Designing a minibinder against a response regulator receiver protein

The target is a response regulator receiver protein from Desulfovibrionaceae, and the sequence used here may be a single domain of it.

Target sequence: MHILTVTSRPAAFTEFLAALAEDGVETALAQTAGAALDRVKNEPPTLVLVDQGLADAEAFGLVARLMRTNAAVHTAVVSDLSPEDFHEAGEGLGILAAIPPHPSATDARALLGTLRLLGC

Starting binder, 64 residues: VSYTPEERESLEELLREAERLRRRGAPRPALRLYAARLRDFLPSEPDPDDREHIRRAIDQLERR

The two are predicted to dock like this:
């Protein structure tokens, strides 16, 4: 299982990524949307986690672009939107989950539980 | 308003993976994620036979 995290603030994900690694998940980091798209083309991950605040794309815009690149790859979006606003913003994109902006080890384990339910 | 070659490959990968998961009996919430992604492709497909293929795949994912 491979998870690519796309963020310009990797320190916010230290606990989250450590928890993924403890469960044997291979983790990688991209700091821009362009780097993430190149990575997906060359080494498609199981899931791409998309943070807010990227210099070269809006988060939901990157999810749409990822879907045009490889729609079988799962996505999750870091967001503090209400569930209703998140559902509206992500409508049609088939996003797996919303992740809070300072994700914990518990958030990492919940994401893995969801991925394992999908057969990953 | 038609797919680039990259978008065509993405759709084909999605159809393949969706069918694999359906045959394995993946949970309905999982299948509905793939159906949502297929719906996003549907307006851009110009070929009526390919549109019907996509629609049929969506129906299978969303029903049983």
């Amino acid at each position: 299982m491979h998870i690519l995290t796309v963020t310009s603030r990797p320190a916010a994900f230290t606990e989250f990524l450590a928890a993924l690694a403890e469960d044997g998940v291979e983790t990688a980091l991209a700091q821009t949307a362009g780097a993430a798209l190149d990575r997906v083309k060359n080494e498609p991950p199981t899931l791409v986690l998309v943070d807010q605040g990227l210099a070269d794309a809006e988060a939901f815009g990157l999810v749409a672009r990822l879907m045009r690149t490889n729609a079988a790859v799962h996505t999750a979006v870091v967001s503090d939107l209400s569930p209703e606003d998140f559902h509206e913003a992500g409508e049609g994109l088939g996003i797996l989950a919303a992740i809070p902006p300072h994700p914990s080890a518990t958030d990492a384990r919940a994401l893995l539980g969801t991925l394992r339910l999908l057969g990953c | 308003v038609s797919y680039t070659p990259e978008e065509r490959e993405s759709l084909e990968e999605l159809l393949r993976e969706a069918e694999r998961l359906r045959r394995r009996g993946a949970p309905r919430p999982a299948l509905r994620l793939y159906a949502a992604r297929l719906r996003d492709f549907l307006p851009s497909e110009p070929d009526p036979d390919d549109r019907e293929h996509i629609r049929r795949a969506i129906d299978q994912l969303e029903r049983r």

The site on the target includes the helical residues K41, R65, M67, R68, T69, L117 and L118, the strand residue H74, and the loop stretches N70 to V73 and G92 to L96. The binder meets it with two helices. All structures and outcomes described here come from computational prediction of the complex and its interface, not from experiment. Each variant is made from the template, meaning the best design so far, and is compared with it.

The first variant is E19D/D40L. Owing to this pair of replacements, the complex is predicted to strengthen. Position 19, in helix 1, has no steady contact with the target as either residue. In helix 2, D40 lies against target M67 and forms a salt bridge with target R68. Leucine gives up the salt bridge, keeps M67 and also reaches target G92 and L93, while binder L33 loses touch with target L118. A nonpolar side chain plausibly suits a patch lined by methionine and leucine, although this variant alone cannot divide the credit. Both replacements enter the template.

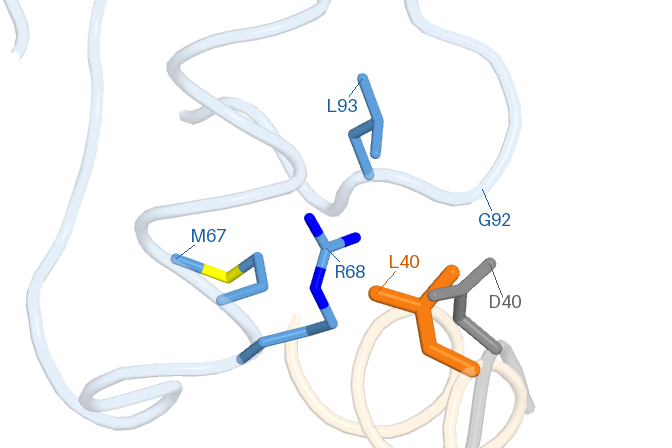
D40L is shown with target M67, R68, G92 and L93, with the old side chain in gray, the new one in orange and the target's residues in blue. These views use one predicted model apiece and draw its polar contacts as dashes; the text goes by what most predictions agree on, which may be fewer bonds.

In simulations of the complex, the L14F variant binds far less favorably than the template. L14, in helix 1, rests against target A71. With phenylalanine there, the binder cannot be placed on the target with confidence, so no new contacts can be described. The aromatic ring may fit poorly against this loop. The template keeps leucine.

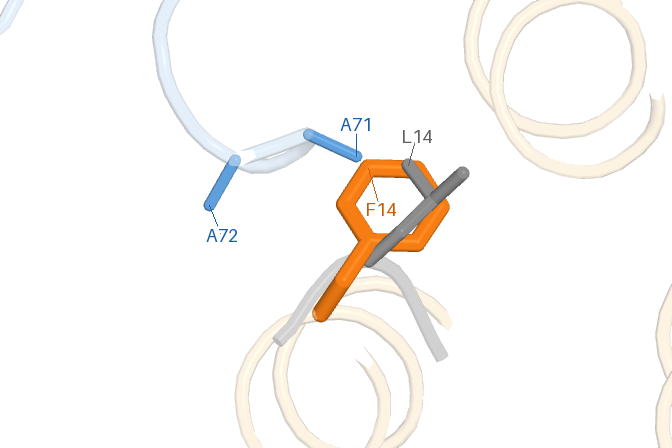
L14F is shown with target A71 and A72.

E7K/L14S leaves the design a much weaker binder, by prediction. In the template, E7 of helix 1 lies against target R68 and pairs with its charge. Lysine would bring a like charge near that arginine, and serine would remove most of the nonpolar surface that L14 offers target A71. Either could be responsible, and the modelled complex is too uncertain to show which. Neither is kept.

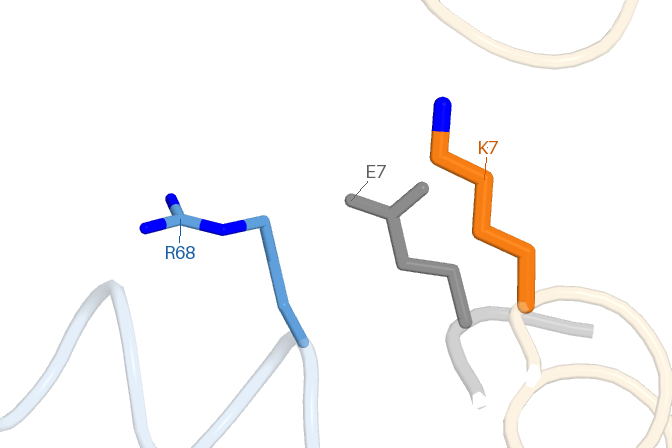
E7K is shown with target R68, with the variant laid onto the earlier design's pose.

The L40D variant is expected to show weaker binding than the template. The restored aspartate touches target M67 but loses G92 and L93, and it forms no steady salt bridge with target R68. A new hydrogen bond from binder Y34 to the backbone of target A72 does not make up the difference. Because D19 stays in place, this comparison isolates position 40 and supports the reading that nonpolar packing serves better there than a carboxylate. L40 stays.

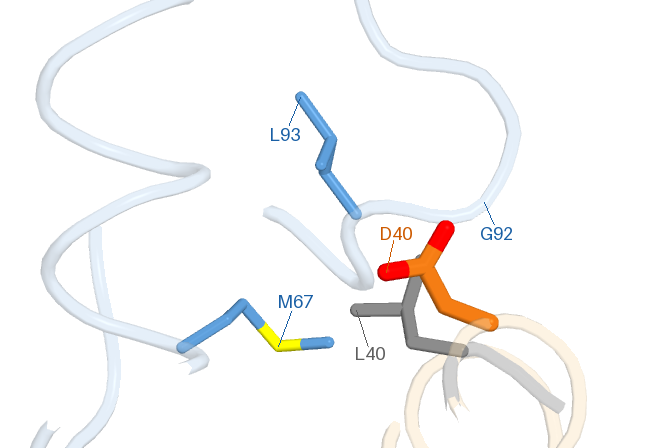
L40D is shown with target M67, G92 and L93.

Owing to P43R, the modelled complex strengthens. Position 43, in helix 2, makes no steady contact with the target as either proline or arginine. The changes appear elsewhere: binder E6 gains a hydrogen bond to target T69 and binder E13 settles against target N70, while E7 loses its salt bridge to target R68 and L40 loses target G92. These shifts do not clearly explain the gain. Proline restricts the backbone and lacks an amide hydrogen, so replacing it may let the helix sit differently. R43 joins the template.

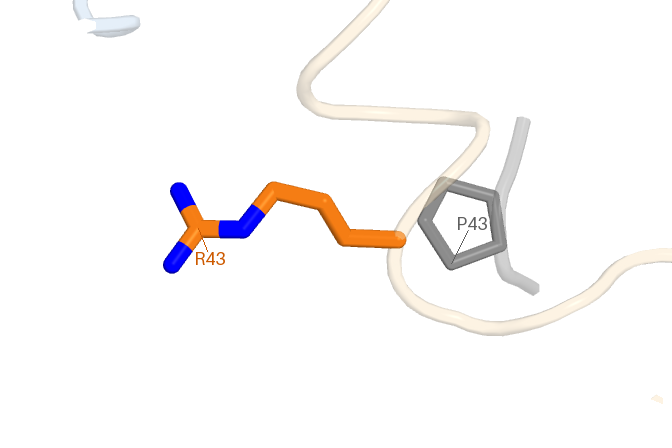
P43R is shown alone, with no target residue close enough to be drawn.

In simulations, the E7N/F41M variant binds much less favorably than the template. E7 rests on target R68, and binder F41, in helix 2, rests on target A71. Asparagine shortens the first side chain and removes its charge, while methionine exchanges a rigid ring for a flexible chain. No reliable arrangement of the complex emerges, and the two effects cannot be separated. The template is unchanged.

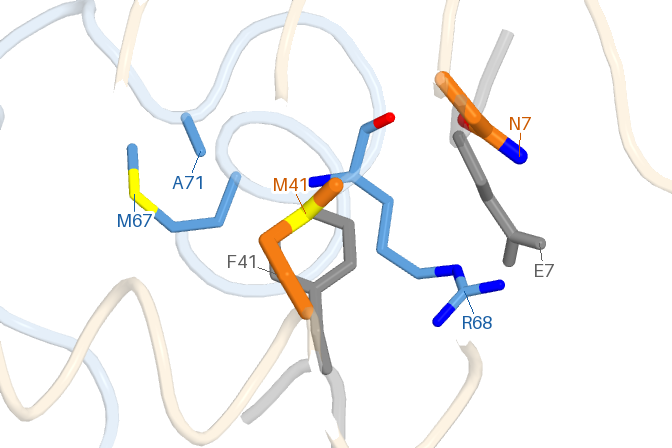
F41M and E7N are shown with target M67, R68 and A71.

E6K leaves the design a far weaker binder in the prediction. E6, in helix 1, forms a salt bridge with target K41 and both hydrogen bonds to and lies against target T69. Lysine retains only the packing on T69. With target K41, R65 and R68 in this part of the site, the likely reading is that an acidic side chain complements the surface and a basic one does not. E6 is retained.

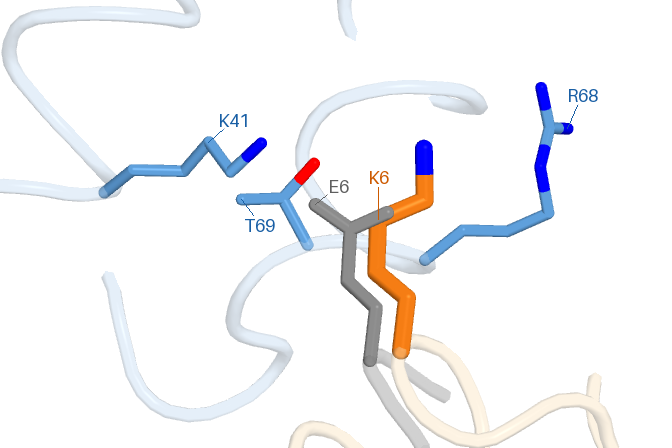
E6K is shown with target K41, R68 and T69.

The R24T variant is expected to bind about as well as the template. R24, in helix 1, only grazes target G119, and threonine has no steady contact at all. So marginal a contact apparently contributes little. With no clear gain, the template keeps R24.

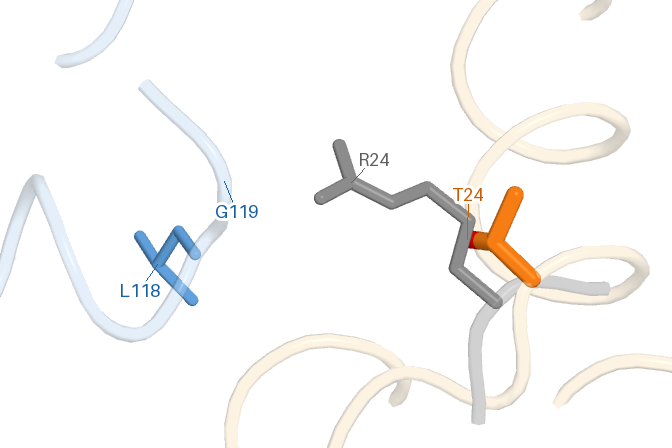
R24T is shown with target L118 and G119.

Owing to R37N, the complex is predicted to weaken sharply. R37 extends from helix 2, lies against target M67 and G94, and hydrogen bonds to target H74 and to the backbones of target A71 and G94. It thus ties together separate stretches of the target chain. Asparagine can also form hydrogen bonds, but it is probably too short to span these partners, and the variant finds no dependable position on the target. R37 stays.

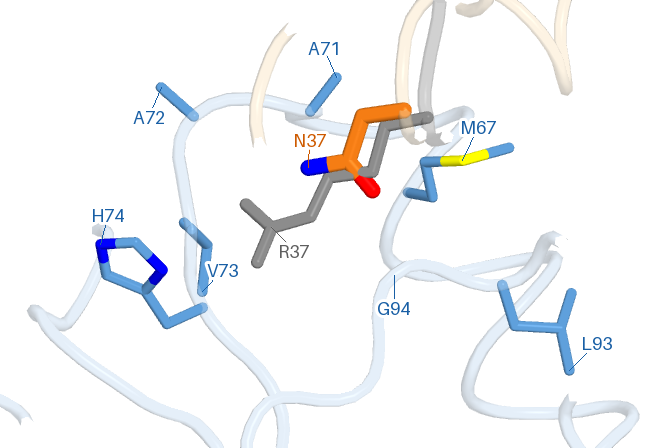
R37N is shown with target M67, A71, A72, V73, H74, L93 and G94.

In simulations, the E6H variant binds far less favorably than the template. Histidine only brushes target K41 and T69, without the salt bridge or the hydrogen bond. Binder E7 and S10 also lose their packing on target R68, and S10 on target T69, though E13 gains target A72. Since a mostly neutral residue fares badly just as lysine does, losing the carboxylate seems a better common explanation than repulsion alone. The template keeps E6.

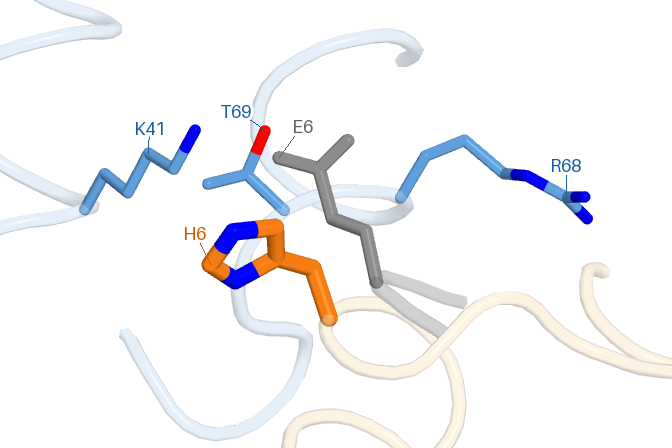
E6H is shown with target K41, R68 and T69.

E7G/E17Q leaves the design a much weaker binder, as modelled. Glycine removes the side chain that meets target R68 and tends to destabilize a helix. Glutamine removes the charge from E17, a helix 1 residue in light contact with target A72. The binder's placement becomes uncertain, so neither replacement can be singled out. Both glutamates remain in the template.

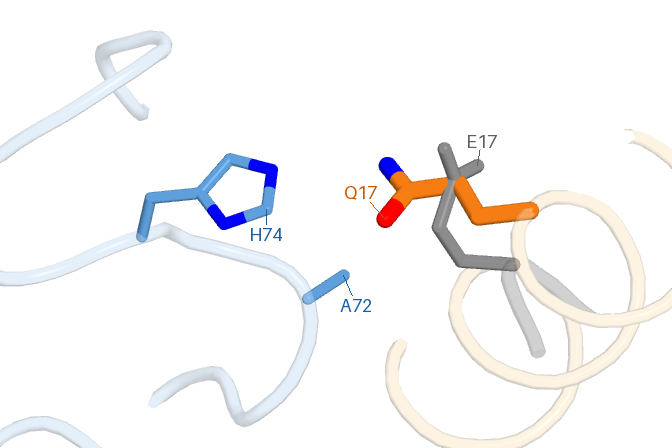
E17Q is shown with target A72 and H74.

The L14A/Y34W variant is expected to show far weaker binding than the template. Alanine hardly reaches target A71, against which leucine packs. In helix 2, Y34 lies on target H74 and hydrogen bonds to it, whereas tryptophan lies against target A71 and A72 instead. Among other shifts, binder E7 regains its salt bridge with target R68, and E13 moves from target N70 to A72. The thinner packing at 14, the bulkier ring at 34, or both may account for the loss. Neither replacement is kept.

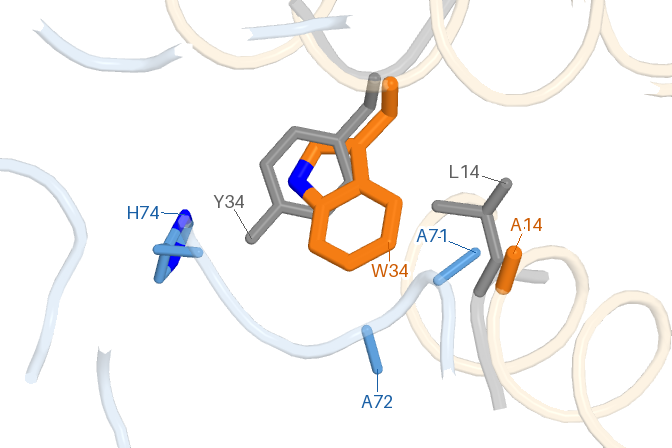
Y34W and L14A are shown with target A71, A72 and H74.

Owing to R24N/F41I, the computed complex weakens greatly, and the binder has no well-defined position on the target. R24 has only its faint contact with target G119, while F41 packs on target A71. The earlier tolerance of threonine at 24 points suspicion at the branched isoleucine, which cannot reproduce a flat ring. Asparagine could still disturb helix 1, however, so this remains an inference. The template stands.

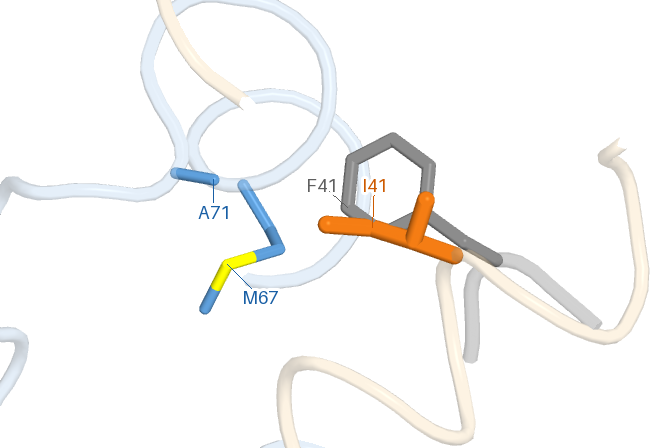
F41I is shown with target M67 and A71.

In simulations, the L21F variant binds about as favorably as the template. L21, in helix 1, packs on target L118. Phenylalanine makes only glancing contact with target L118, G119 and C120, and binder E6 loses its hydrogen bond to target T69. This edge of the site seems to accommodate the ring without rewarding it. L21 is retained.

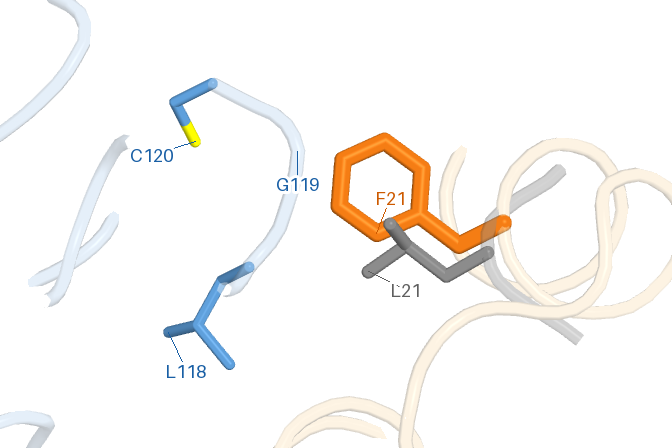
L21F is shown with target L118, G119 and C120.

Y34L leaves the design a stronger binder, by prediction. Leucine gives up the tyrosine's hydrogen bond to target H74 and only skims that residue. However, binder E17 now hydrogen bonds to H74, binder R20 hydrogen bonds to the backbone of target L118, and L40 regains target G92. The smaller side chain may give neighboring residues room to reach the target, which shows why a replacement must be judged across the whole interface. L34 enters the template.

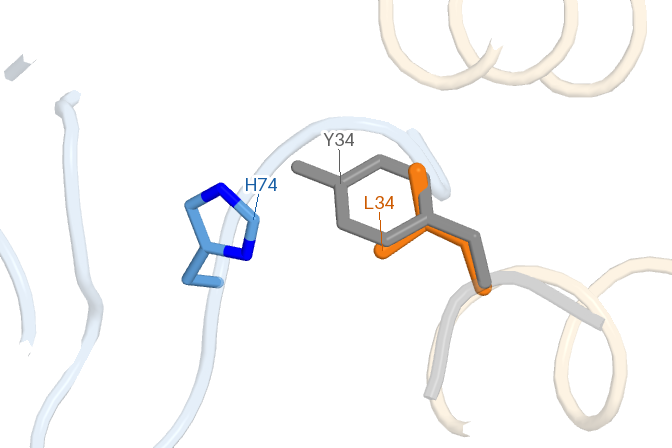
Y34L is shown with target H74.

The L14Q/A36N variant is expected to bind far more weakly than the template. L14 lies on target A71, and A36, in helix 2, lies on target G92. Both replacements put polar amides into nonpolar contacts, which may be costly without hydrogen bonding partners. The complex is not modelled reliably enough to assign the loss to either, and neither is kept.

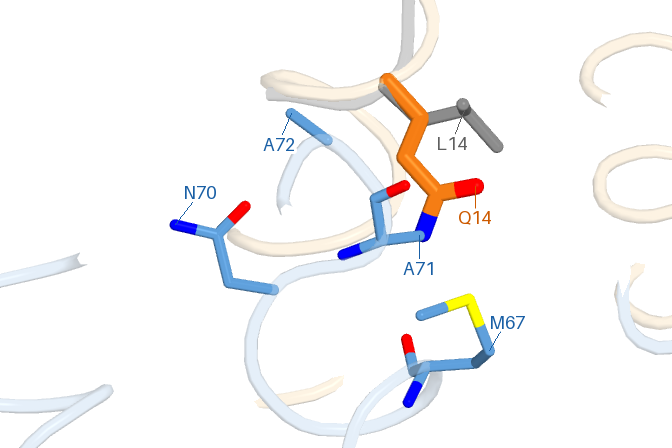
L14Q is shown with target M67, N70, A71 and A72, with the variant laid onto the earlier design's pose.

The best design overall carries E19D/Y34L/D40L/P43R. Its interface is modelled with confidence, and it is predicted to bind far better than the starting design.

Final binder: VSYTPEERESLEELLREADRLRRRGAPRPALRLLAARLRLFLRSEPDPDDREHIRRAIDQLERR

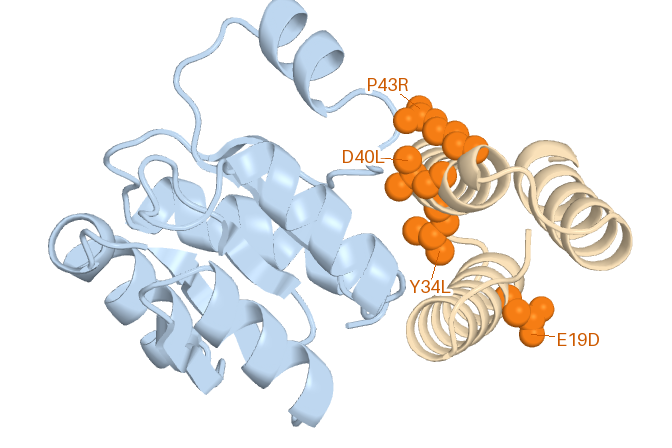
The whole final complex is shown with the target in pale blue, the binder in pale orange and the side chains that differ from the start as orange spheres.

Against this target, the predictions favor a binder that combines well-placed charges with fitted nonpolar packing. Single replacements give the clearest support for glutamate at 6, facing target K41, R65 and T69; leucine at 14, on target A71; arginine at 37, reaching target H74 and the backbones of A71 and G94; and leucine at 40, on target M67, G92 and L93. They also favor leucine over tyrosine at 34, where E17 can take over the hydrogen bond to target H74, and arginine over proline at 43, away from the interface.

The evidence for E7 beside target R68, F41 on target A71, A36 on target G92 and E17 itself is less direct, since these change only in pairs. Binder S10, which hydrogen bonds to the backbones of target M67, N70 and A71, and L33, on target G94 to L96, also carry the modelled interface but are untested. Positions 21 and 24 tolerate the single replacements tried. The predictions argue against losing the acid at 6, shortening the side chain at 37 or placing a carboxylate at 40, and every variant that replaces L14, whether with a larger, smaller or more polar residue, fares far worse.